# Designing a minibinder for a CsgD family regulator

The target is a DNA-binding CsgD family transcriptional regulator from Actinomycetes, or possibly one domain of it.

Target sequence: MSPVEGRVLALAAAGATTAAMGKALGLTVDGVNYHVARLSRRWRVPNRTALVARAYVLGVLSREVWPPAVQR

Starting binder: SKEKREELVEEFIKDVEELGLDLKDLEEEKENLRKAFIAADPRAFNELDKFRQKLEKLNLTEEQEKGHGEIFGHVVIAYVDLIEEEAAEAS

Here is the predicted structure of the unmutated complex.
């Protein structure tokens, strides 16, 4: 998983708005949506919320860490 | 359990409303969310995502945006935990 994908995932898990994600990442809203869609296709989930849920199930995100951060 | 799933979705809705957000125009969305959580339907995450998108279109204050993020992030964790616990009990 690329560094930008890891940051997108962590911000999505924190419940950040798409606009706030863009500001944090230096991306447009469309750029954020592009990365979310690309990850969602790769992980076979239909949307951003399901993407975050899968990340917790896989252990990519820790349920014991707030704010969210990609593990390893 | 069904009762714990129901408690979780009601607490989520209550927490969002306590941020001062007006959810009266989202009654259908709230009901769809309740049904999905209670049914333990994997589509609960789809209904959460629809709800998230609608809330992003409101004019949130900076404080409401931060509070919404925390509430939303924690409900996803809690629902994942609950569904996994229930799956383990079913084995």
């Amino acid at each position: 998983m690329s560094p930008v994908e890891g940051r997108v995932l962590a911000l999505a898990a924190a419940g950040a708005t798409t606009a706030a994600m863009g500001k944090a990442l230096g991306l447009t809203v469309d750029g954020v949506n592009y990365h979310v869609a690309r990850l969602s296709r790769r992980w076979r989930v239909p949307n951003r919320t399901a993407l975050v849920a899968r990340a917790y199930v896989l252990g990519v995100l820790s349920r014991e860490v707030w704010p969210p951060a990609v593990q390893r | 359990s069904k009762e714990k799933r129901e408690e979780l979705v009601e607490e989520f809705i209550k927490d969002v409303e306590e941020l001062g957000l007006d959810l009266k125009d989202l009654e259908e969305e709230k009901e769809n969310l309740r049904k999905a959580f209670i049914a333990a339907d994997p589509r609960a995450f789809n209904e959460l995502d629809k709800f998230r998108q609608k809330l992003e279109k409101l004019n949130l204050t900076e404080e409401q945006e931060k509070g919404h993020g925390e509430i939303f992030g924690h409900v996803v964790i809690a629902y994942v935990d609950l569904i996994e616990e229930e799956a383990a009990e079913a084995s």

All structures and outcomes here are computed predictions, not experimental measurements.

## Around the target's Thr49

Leu48→Arg + Asp49→Glu: a weaker predicted binder than the starting design, which remains the working design. Both positions lie on binder helix 3, against target Thr49. The new arginine still leans on that threonine, while the glutamate keeps the hydrogen bonds to its side chain and backbone but no longer packs against it. The shorter aspartate may fit more snugly.

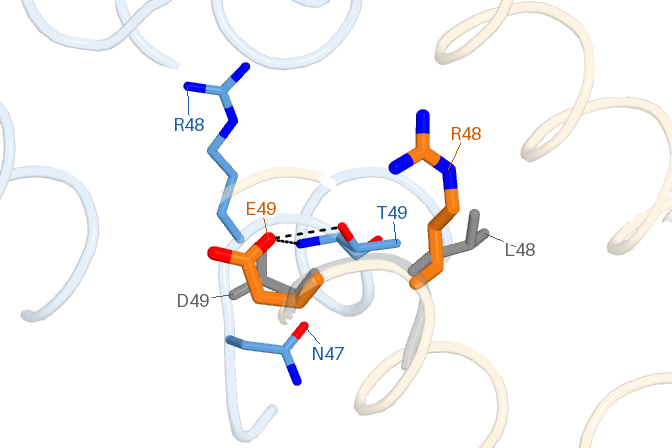
Asp49→Glu and Leu48→Arg near target Asn47, Arg48 and Thr49, with old side chains gray, new ones orange and target residues blue. The close-ups each come from a single predicted structure, whose polar contacts are dashed; the description keeps to bonds found in a majority of the models.

If Glu29→His + Phe72→His + Asp81→Gly is applied, predicted binding goes up, and this variant becomes the working design. On helix 4, His72 preserves the phenylalanine's packing on target Thr49 and adds a hydrogen bond, plausibly a better match for a hydroxyl-bearing partner. Position 29 makes no steady contact. The gain comes despite losing the salt bridge from position 81 to target Arg63, along with hydrogen bonds from binder Glu56 and Glu65.

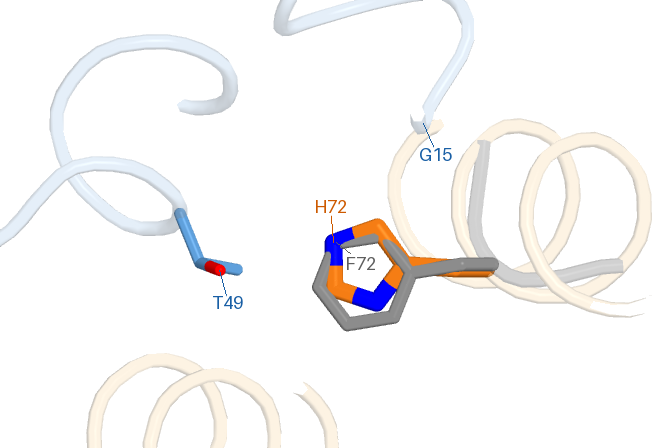
Phe72→His with target Gly15 and Thr49.

The Phe45→Met + Asp49→Asn + Val76→Ala variant is predicted to associate far less readily than the working design and is dropped. It cannot be placed reliably on the target. The original residues cover target Asn47, Thr49, Ala50, Ala53 and Tyr56, so removing a ring, a charge and hydrophobic bulk together may undermine the center of the site.

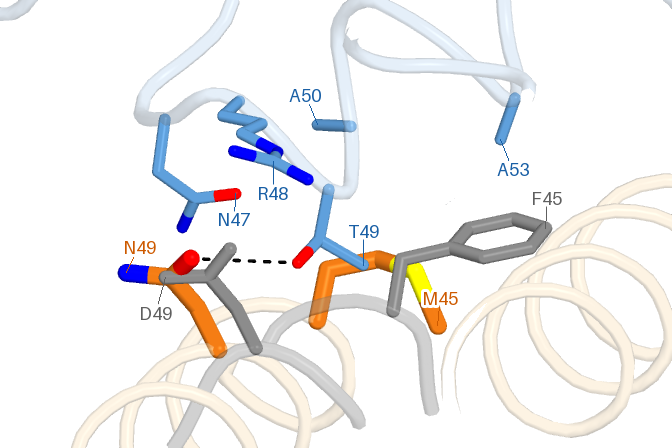
Phe45→Met and Asp49→Asn near target Asn47, Thr49, Ala50 and Ala53.

## The edges at the target's Gly15, Thr17 and Trp66

Arg52→Asp + Gly69→Lys + His74→Trp + Glu84→Gln: essentially no change in predicted binding, so the working design stays. Binder position 52 no longer sets a positive charge beside target Arg48, but loses its packing there. Lys69 hydrogen-bonds to the backbone of target Gly15, and Trp74 spans target Val65 and Trp66. Gln84 reduces a salt bridge with target Arg63 to a hydrogen bond, and some packing on target Thr17 and Trp66 disappears. Gains and losses may cancel.

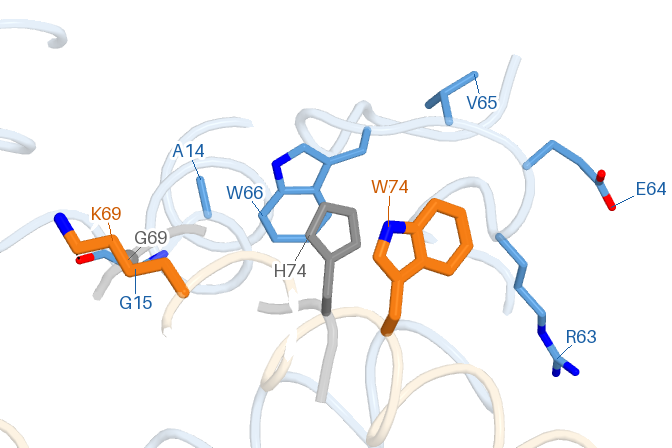
His74→Trp and Gly69→Lys near target Gly15, Val65 and Trp66.

With Glu56→Tyr + Glu84→Asp, binding is expected to go down, and neither mutation is kept. The tyrosine, on helix 3, still touches target Thr17 and adds a hydrogen bond to the backbone of target Gly15. Asp84 retains the salt bridge to target Arg63. The contacts explain little, although binder Glu65 does lose its packing on Thr17.

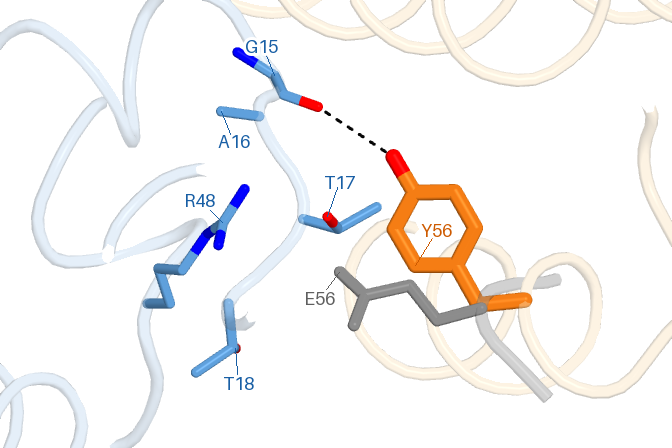
Glu56→Tyr among target Gly15, Thr17, Thr18 and Arg48.

The Asp49→Ala + Glu70→Trp variant associates much less readily in the prediction and is discarded. Trp70 rests on target Trp66, as the glutamate did. Alanine, however, has no polar side chain, and position 49 loses both hydrogen bonding and packing with target Thr49. That is the likelier cause.

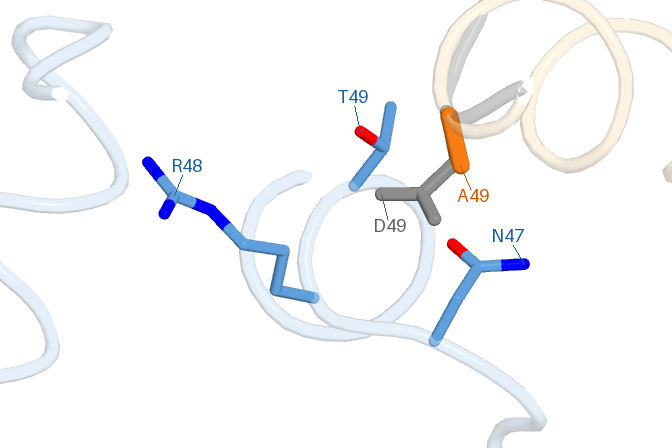
Asp49→Ala beside target Asn47, Arg48 and Thr49.

Glu27→Lys + Glu65→Asp: a better predicted binder, and the new working design. Lys27, on helix 2, has no steady contact with the target. Asp65, on helix 4, still packs against target Thr17, and binder Glu56 regains its hydrogen bond to the backbone of target Thr18. The shorter acid may leave its neighbor more room.

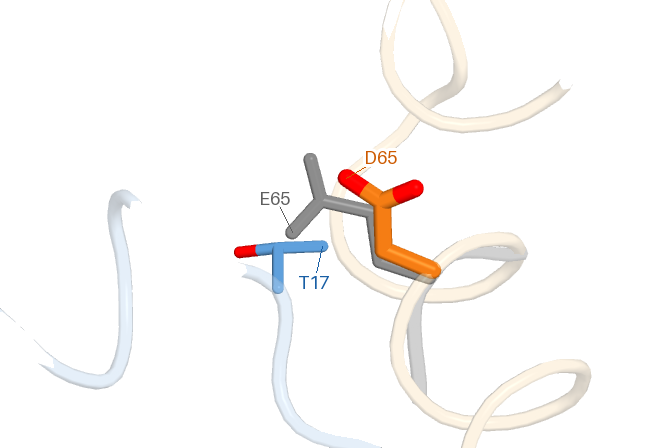
Glu65→Asp beside target Thr17.

Applying Asp65→Thr + His72→Arg + Val76→Ile makes predicted binding fall sharply, so the variant is set aside. Binder Thr65 only grazes target Thr17, and Arg72 leaves target Thr49 for the backbone of target Gly15. Ile76 reaches further, adding target Thr49 and Val52, while binder Glu56 trades its backbone hydrogen bond for a salt bridge with target Arg48. The new contacts apparently cannot replace the old ones, or the isoleucine crowds the site.

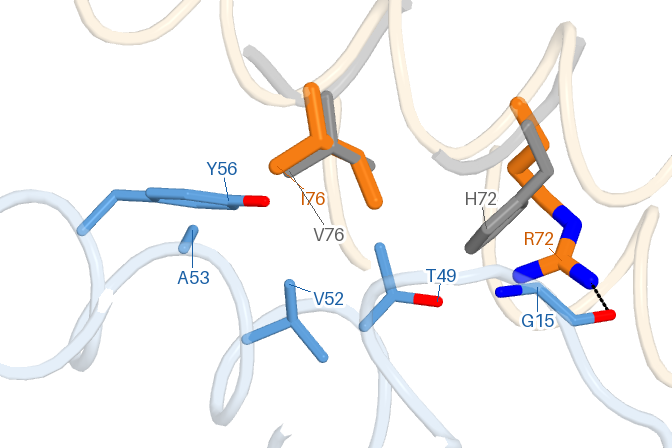
Val76→Ile and His72→Arg near target Gly15, Thr49, Val52, Ala53 and Tyr56.

The Arg52→Ile + Glu70→His variant is modelled as associating far less readily and is not retained. Ile52 loses contact with target Arg48, and His70 merely brushes target Ala14 and Trp66. Binder Asp49, Asp65 and His72 each lose an interaction too, suggesting a wider loosening. Since the earlier Asp52 variant also gives up Arg48 without a net penalty, that loss alone is an unlikely explanation.

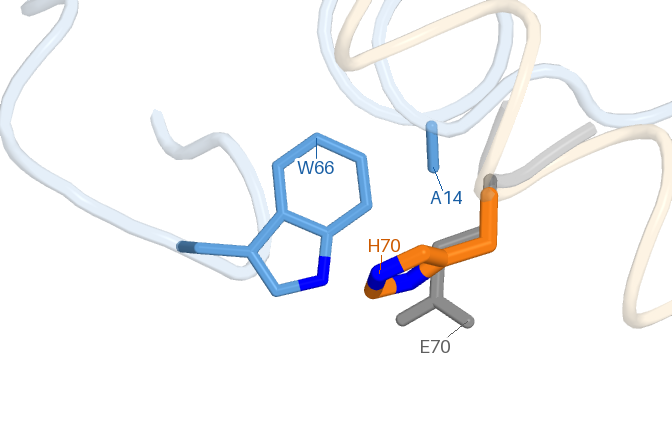
Glu70→His between target Ala14 and Trp66.

## Helices 3 and 4, from the target's Thr49 to Arg63

Phe45→Trp + Asp49→Tyr + Arg52→Lys + Ile77→Leu: a much worse predicted binder, leaving the working design unchanged. Trp45 covers the same target residues as phenylalanine, but Tyr49 loses all contact with target Thr49. Lys52 keeps the like charge near target Arg48 without the packing, Leu77 misses target Trp66, and binder Glu56 stops hydrogen-bonding to target Thr18. Losing both polar anchors probably matters most.

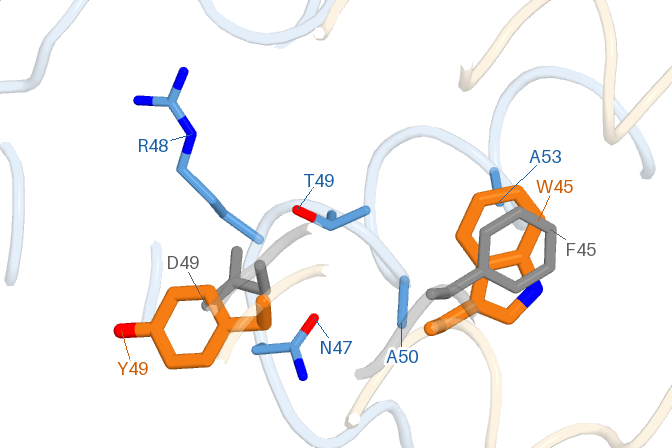
Phe45→Trp and Asp49→Tyr near target Asn47, Thr49, Ala50 and Ala53.

If Asp49→Lys + Glu56→Lys + Ile77→Phe is introduced, computed binding drops steeply, and the variant is rejected. No dependable binding pose emerges. Two hydrogen-bonding acids become positive residues near target Arg48, which could repel them, and a bulky ring replaces the isoleucine lying against target Tyr56, Arg63 and Trp66.

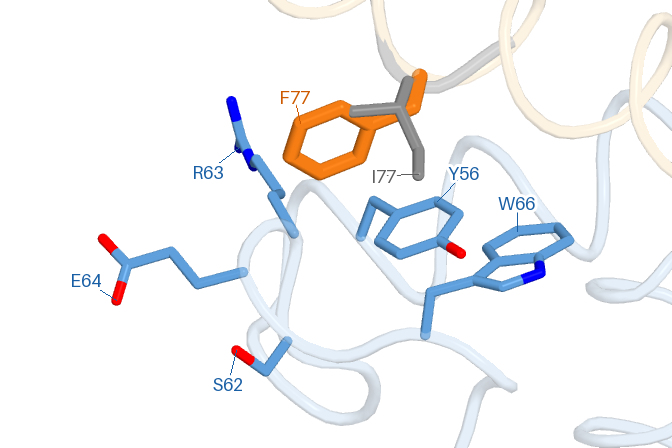
Ile77→Phe, overlaid on the earlier design's pose, near target Tyr56, Arg63 and Trp66.

The Gly69→Ser + Glu70→Phe + Ile77→Asp variant is expected to associate much less readily and is not carried forward. It does make new bonds: Ser69 reaches the backbone of target Gly15, and Asp77 forms a salt bridge and a backbone hydrogen bond with target Arg63. Phe70 stays on target Trp66, but position 77 leaves it, and binder Glu56 and Asp65 lose their hold on target Thr18 and Thr17. Placing a charge against target Tyr56 may cost more in shed water than the new bonds repay.

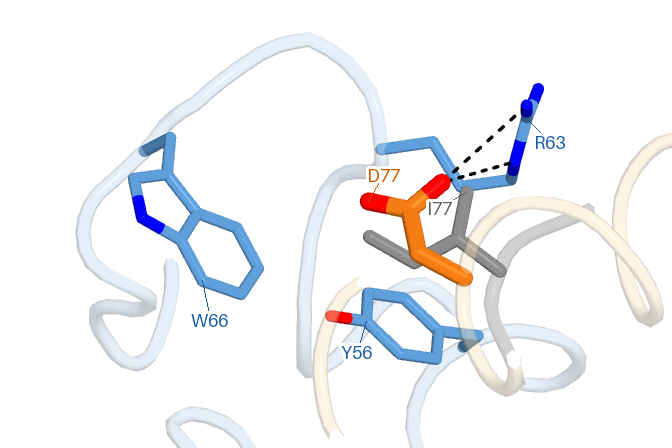
Ile77→Asp among target Tyr56, Arg63 and Trp66.

Leu8→Met + Leu23→Glu + His74→Arg + Gly81→Leu: a stronger predicted binder, which takes over as the working design. Positions 8 and 23 have no steady target contact. Arg74 packs on target Trp66, an aromatic partner that often suits arginine, and Leu81 packs on target Arg63, which glycine hardly reached. These may outweigh the packing lost between binder Val76 and target Tyr56, and between binder Ile77 and Trp66.

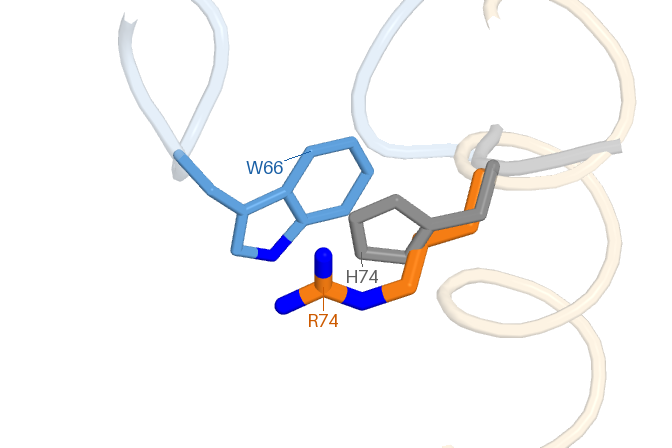
His74→Arg beside target Trp66.

With Ile77→Asn + Leu81→Asp, predicted binding goes down greatly, and the working design stands. Asn77 keeps the isoleucine's partners and hydrogen-bonds to the backbone of target Arg63, while Asp81 restores the original salt bridge to that arginine. Binder Glu70 loses target Trp66. Again, polar bonds seem a poor substitute for nonpolar cover here.

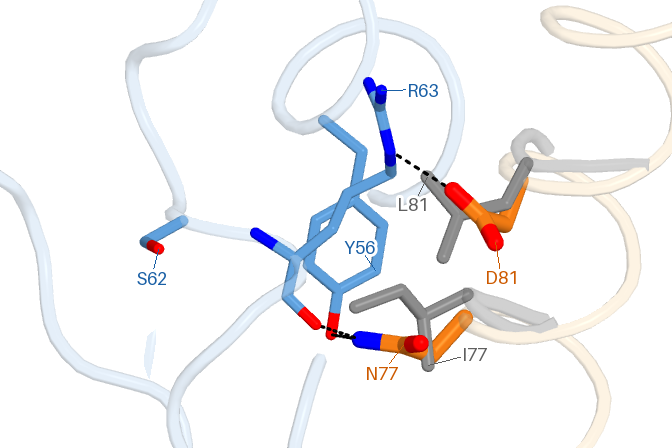
Ile77→Asn and Leu81→Asp near target Tyr56, Ser62 and Arg63.

The Ile77→His + Val80→Arg variant associates far less readily in the model and is dropped. His77 exchanges packing on target Arg63 for a backbone hydrogen bond. Arg80 shifts from target Tyr56 to Val57 while staying on Ala53, bringing a charge to a hydrophobic surface that probably suits valine better.

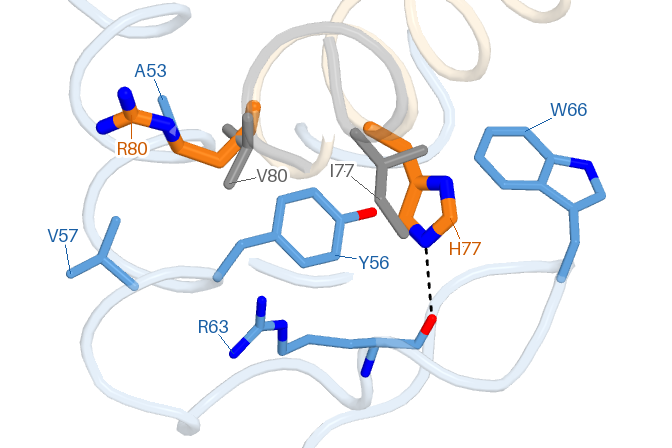
Val80→Arg and Ile77→His near target Ala53, Tyr56, Val57 and Arg63.

Leu48→Ile + Glu56→Asp + Val76→Pro + Ile77→Val: a far weaker predicted binder, also left behind. With no reliable pose, the cause is uncertain. Binder Leu48 had little contact to lose, but aspartate may be too short to reach target Thr18, proline may distort helix 4 over target Ala53, and valine offers target Tyr56 less surface.

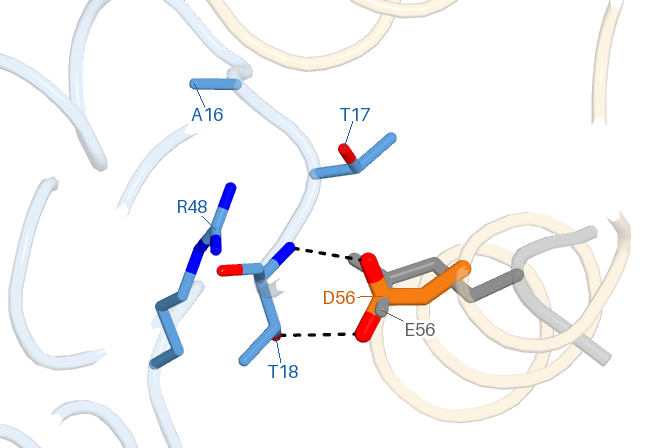
Glu56→Asp near target Thr17, Thr18 and Arg48.

If Arg52→Lys + Val76→Ala + Leu81→Gly is applied, binding is predicted to fall heavily, and the mutations are not kept. The complex cannot be modelled with confidence. All three side chains shrink, which would likely thin the packing on target Arg48, Ala53 and Arg63. Earlier working designs tolerate Gly81, so suspicion falls more on the other two.

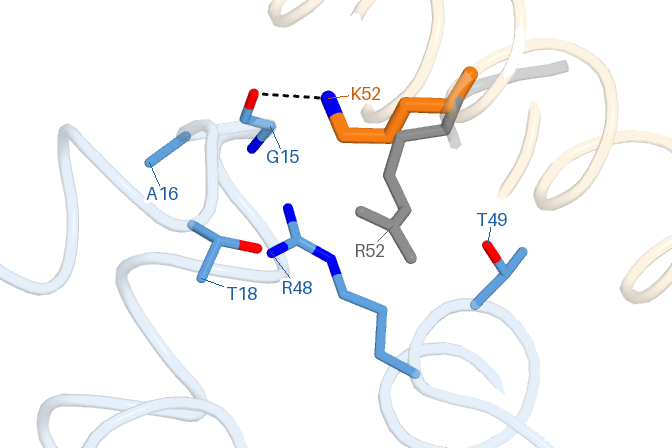
Arg52→Lys near target Thr18, Arg48 and Thr49.

## What the target wants from a binder

The best design carries Leu8→Met + Leu23→Glu + Glu27→Lys + Glu29→His + Glu65→Asp + Phe72→His + His74→Arg + Asp81→Leu relative to the start. It is predicted to bind far better, with a confidently modelled interface.

Final binder: SKEKREEMVEEFIKDVEELGLDEKDLKEHKENLRKAFIAADPRAFNELDKFRQKLEKLNLTEEQDKGHGEIHGRVVIAYVLLIEEEAAEAS

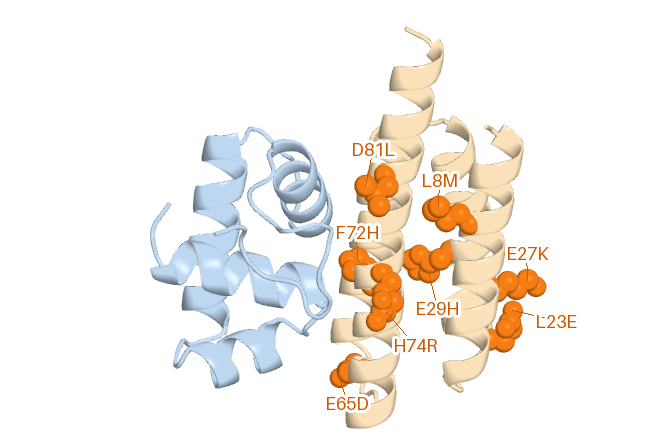
The whole final complex, with the target pale blue, the binder pale orange and side chains that differ from the start as orange spheres.

Every variant combines mutations, so preferences at single positions are inferences.

The predictions favor two polar anchors. At target Thr49, binder Asp49 supplies a short acid that both packs and hydrogen-bonds, supported by His72 and by binder Asn46 bonding to target Asn47. At target Thr17 and Thr18, binder Glu56 supplies a longer acid, with Asp65 alongside. Every variant replacing Asp49 or Glu56 fares worse.

They also favor closely fitted hydrophobic side chains: binder Phe45 over target Thr49, Ala50 and Ala53, and binder Val76, Ile77 and Val80 over target Ala53 and Tyr56. At the edge, binder Glu70 and Arg74 flank target Trp66, while Leu81 covers target Arg63 and Glu84 pairs with its charge.

The predictions argue against positive charges at the acidic anchors, polar residues at binder positions 77 and 80, resizing Val76 or Ile77, and rings in place of Glu70. An extra hydrogen bond or salt bridge is not expected to help if it displaces these anchors or the hydrophobic packing.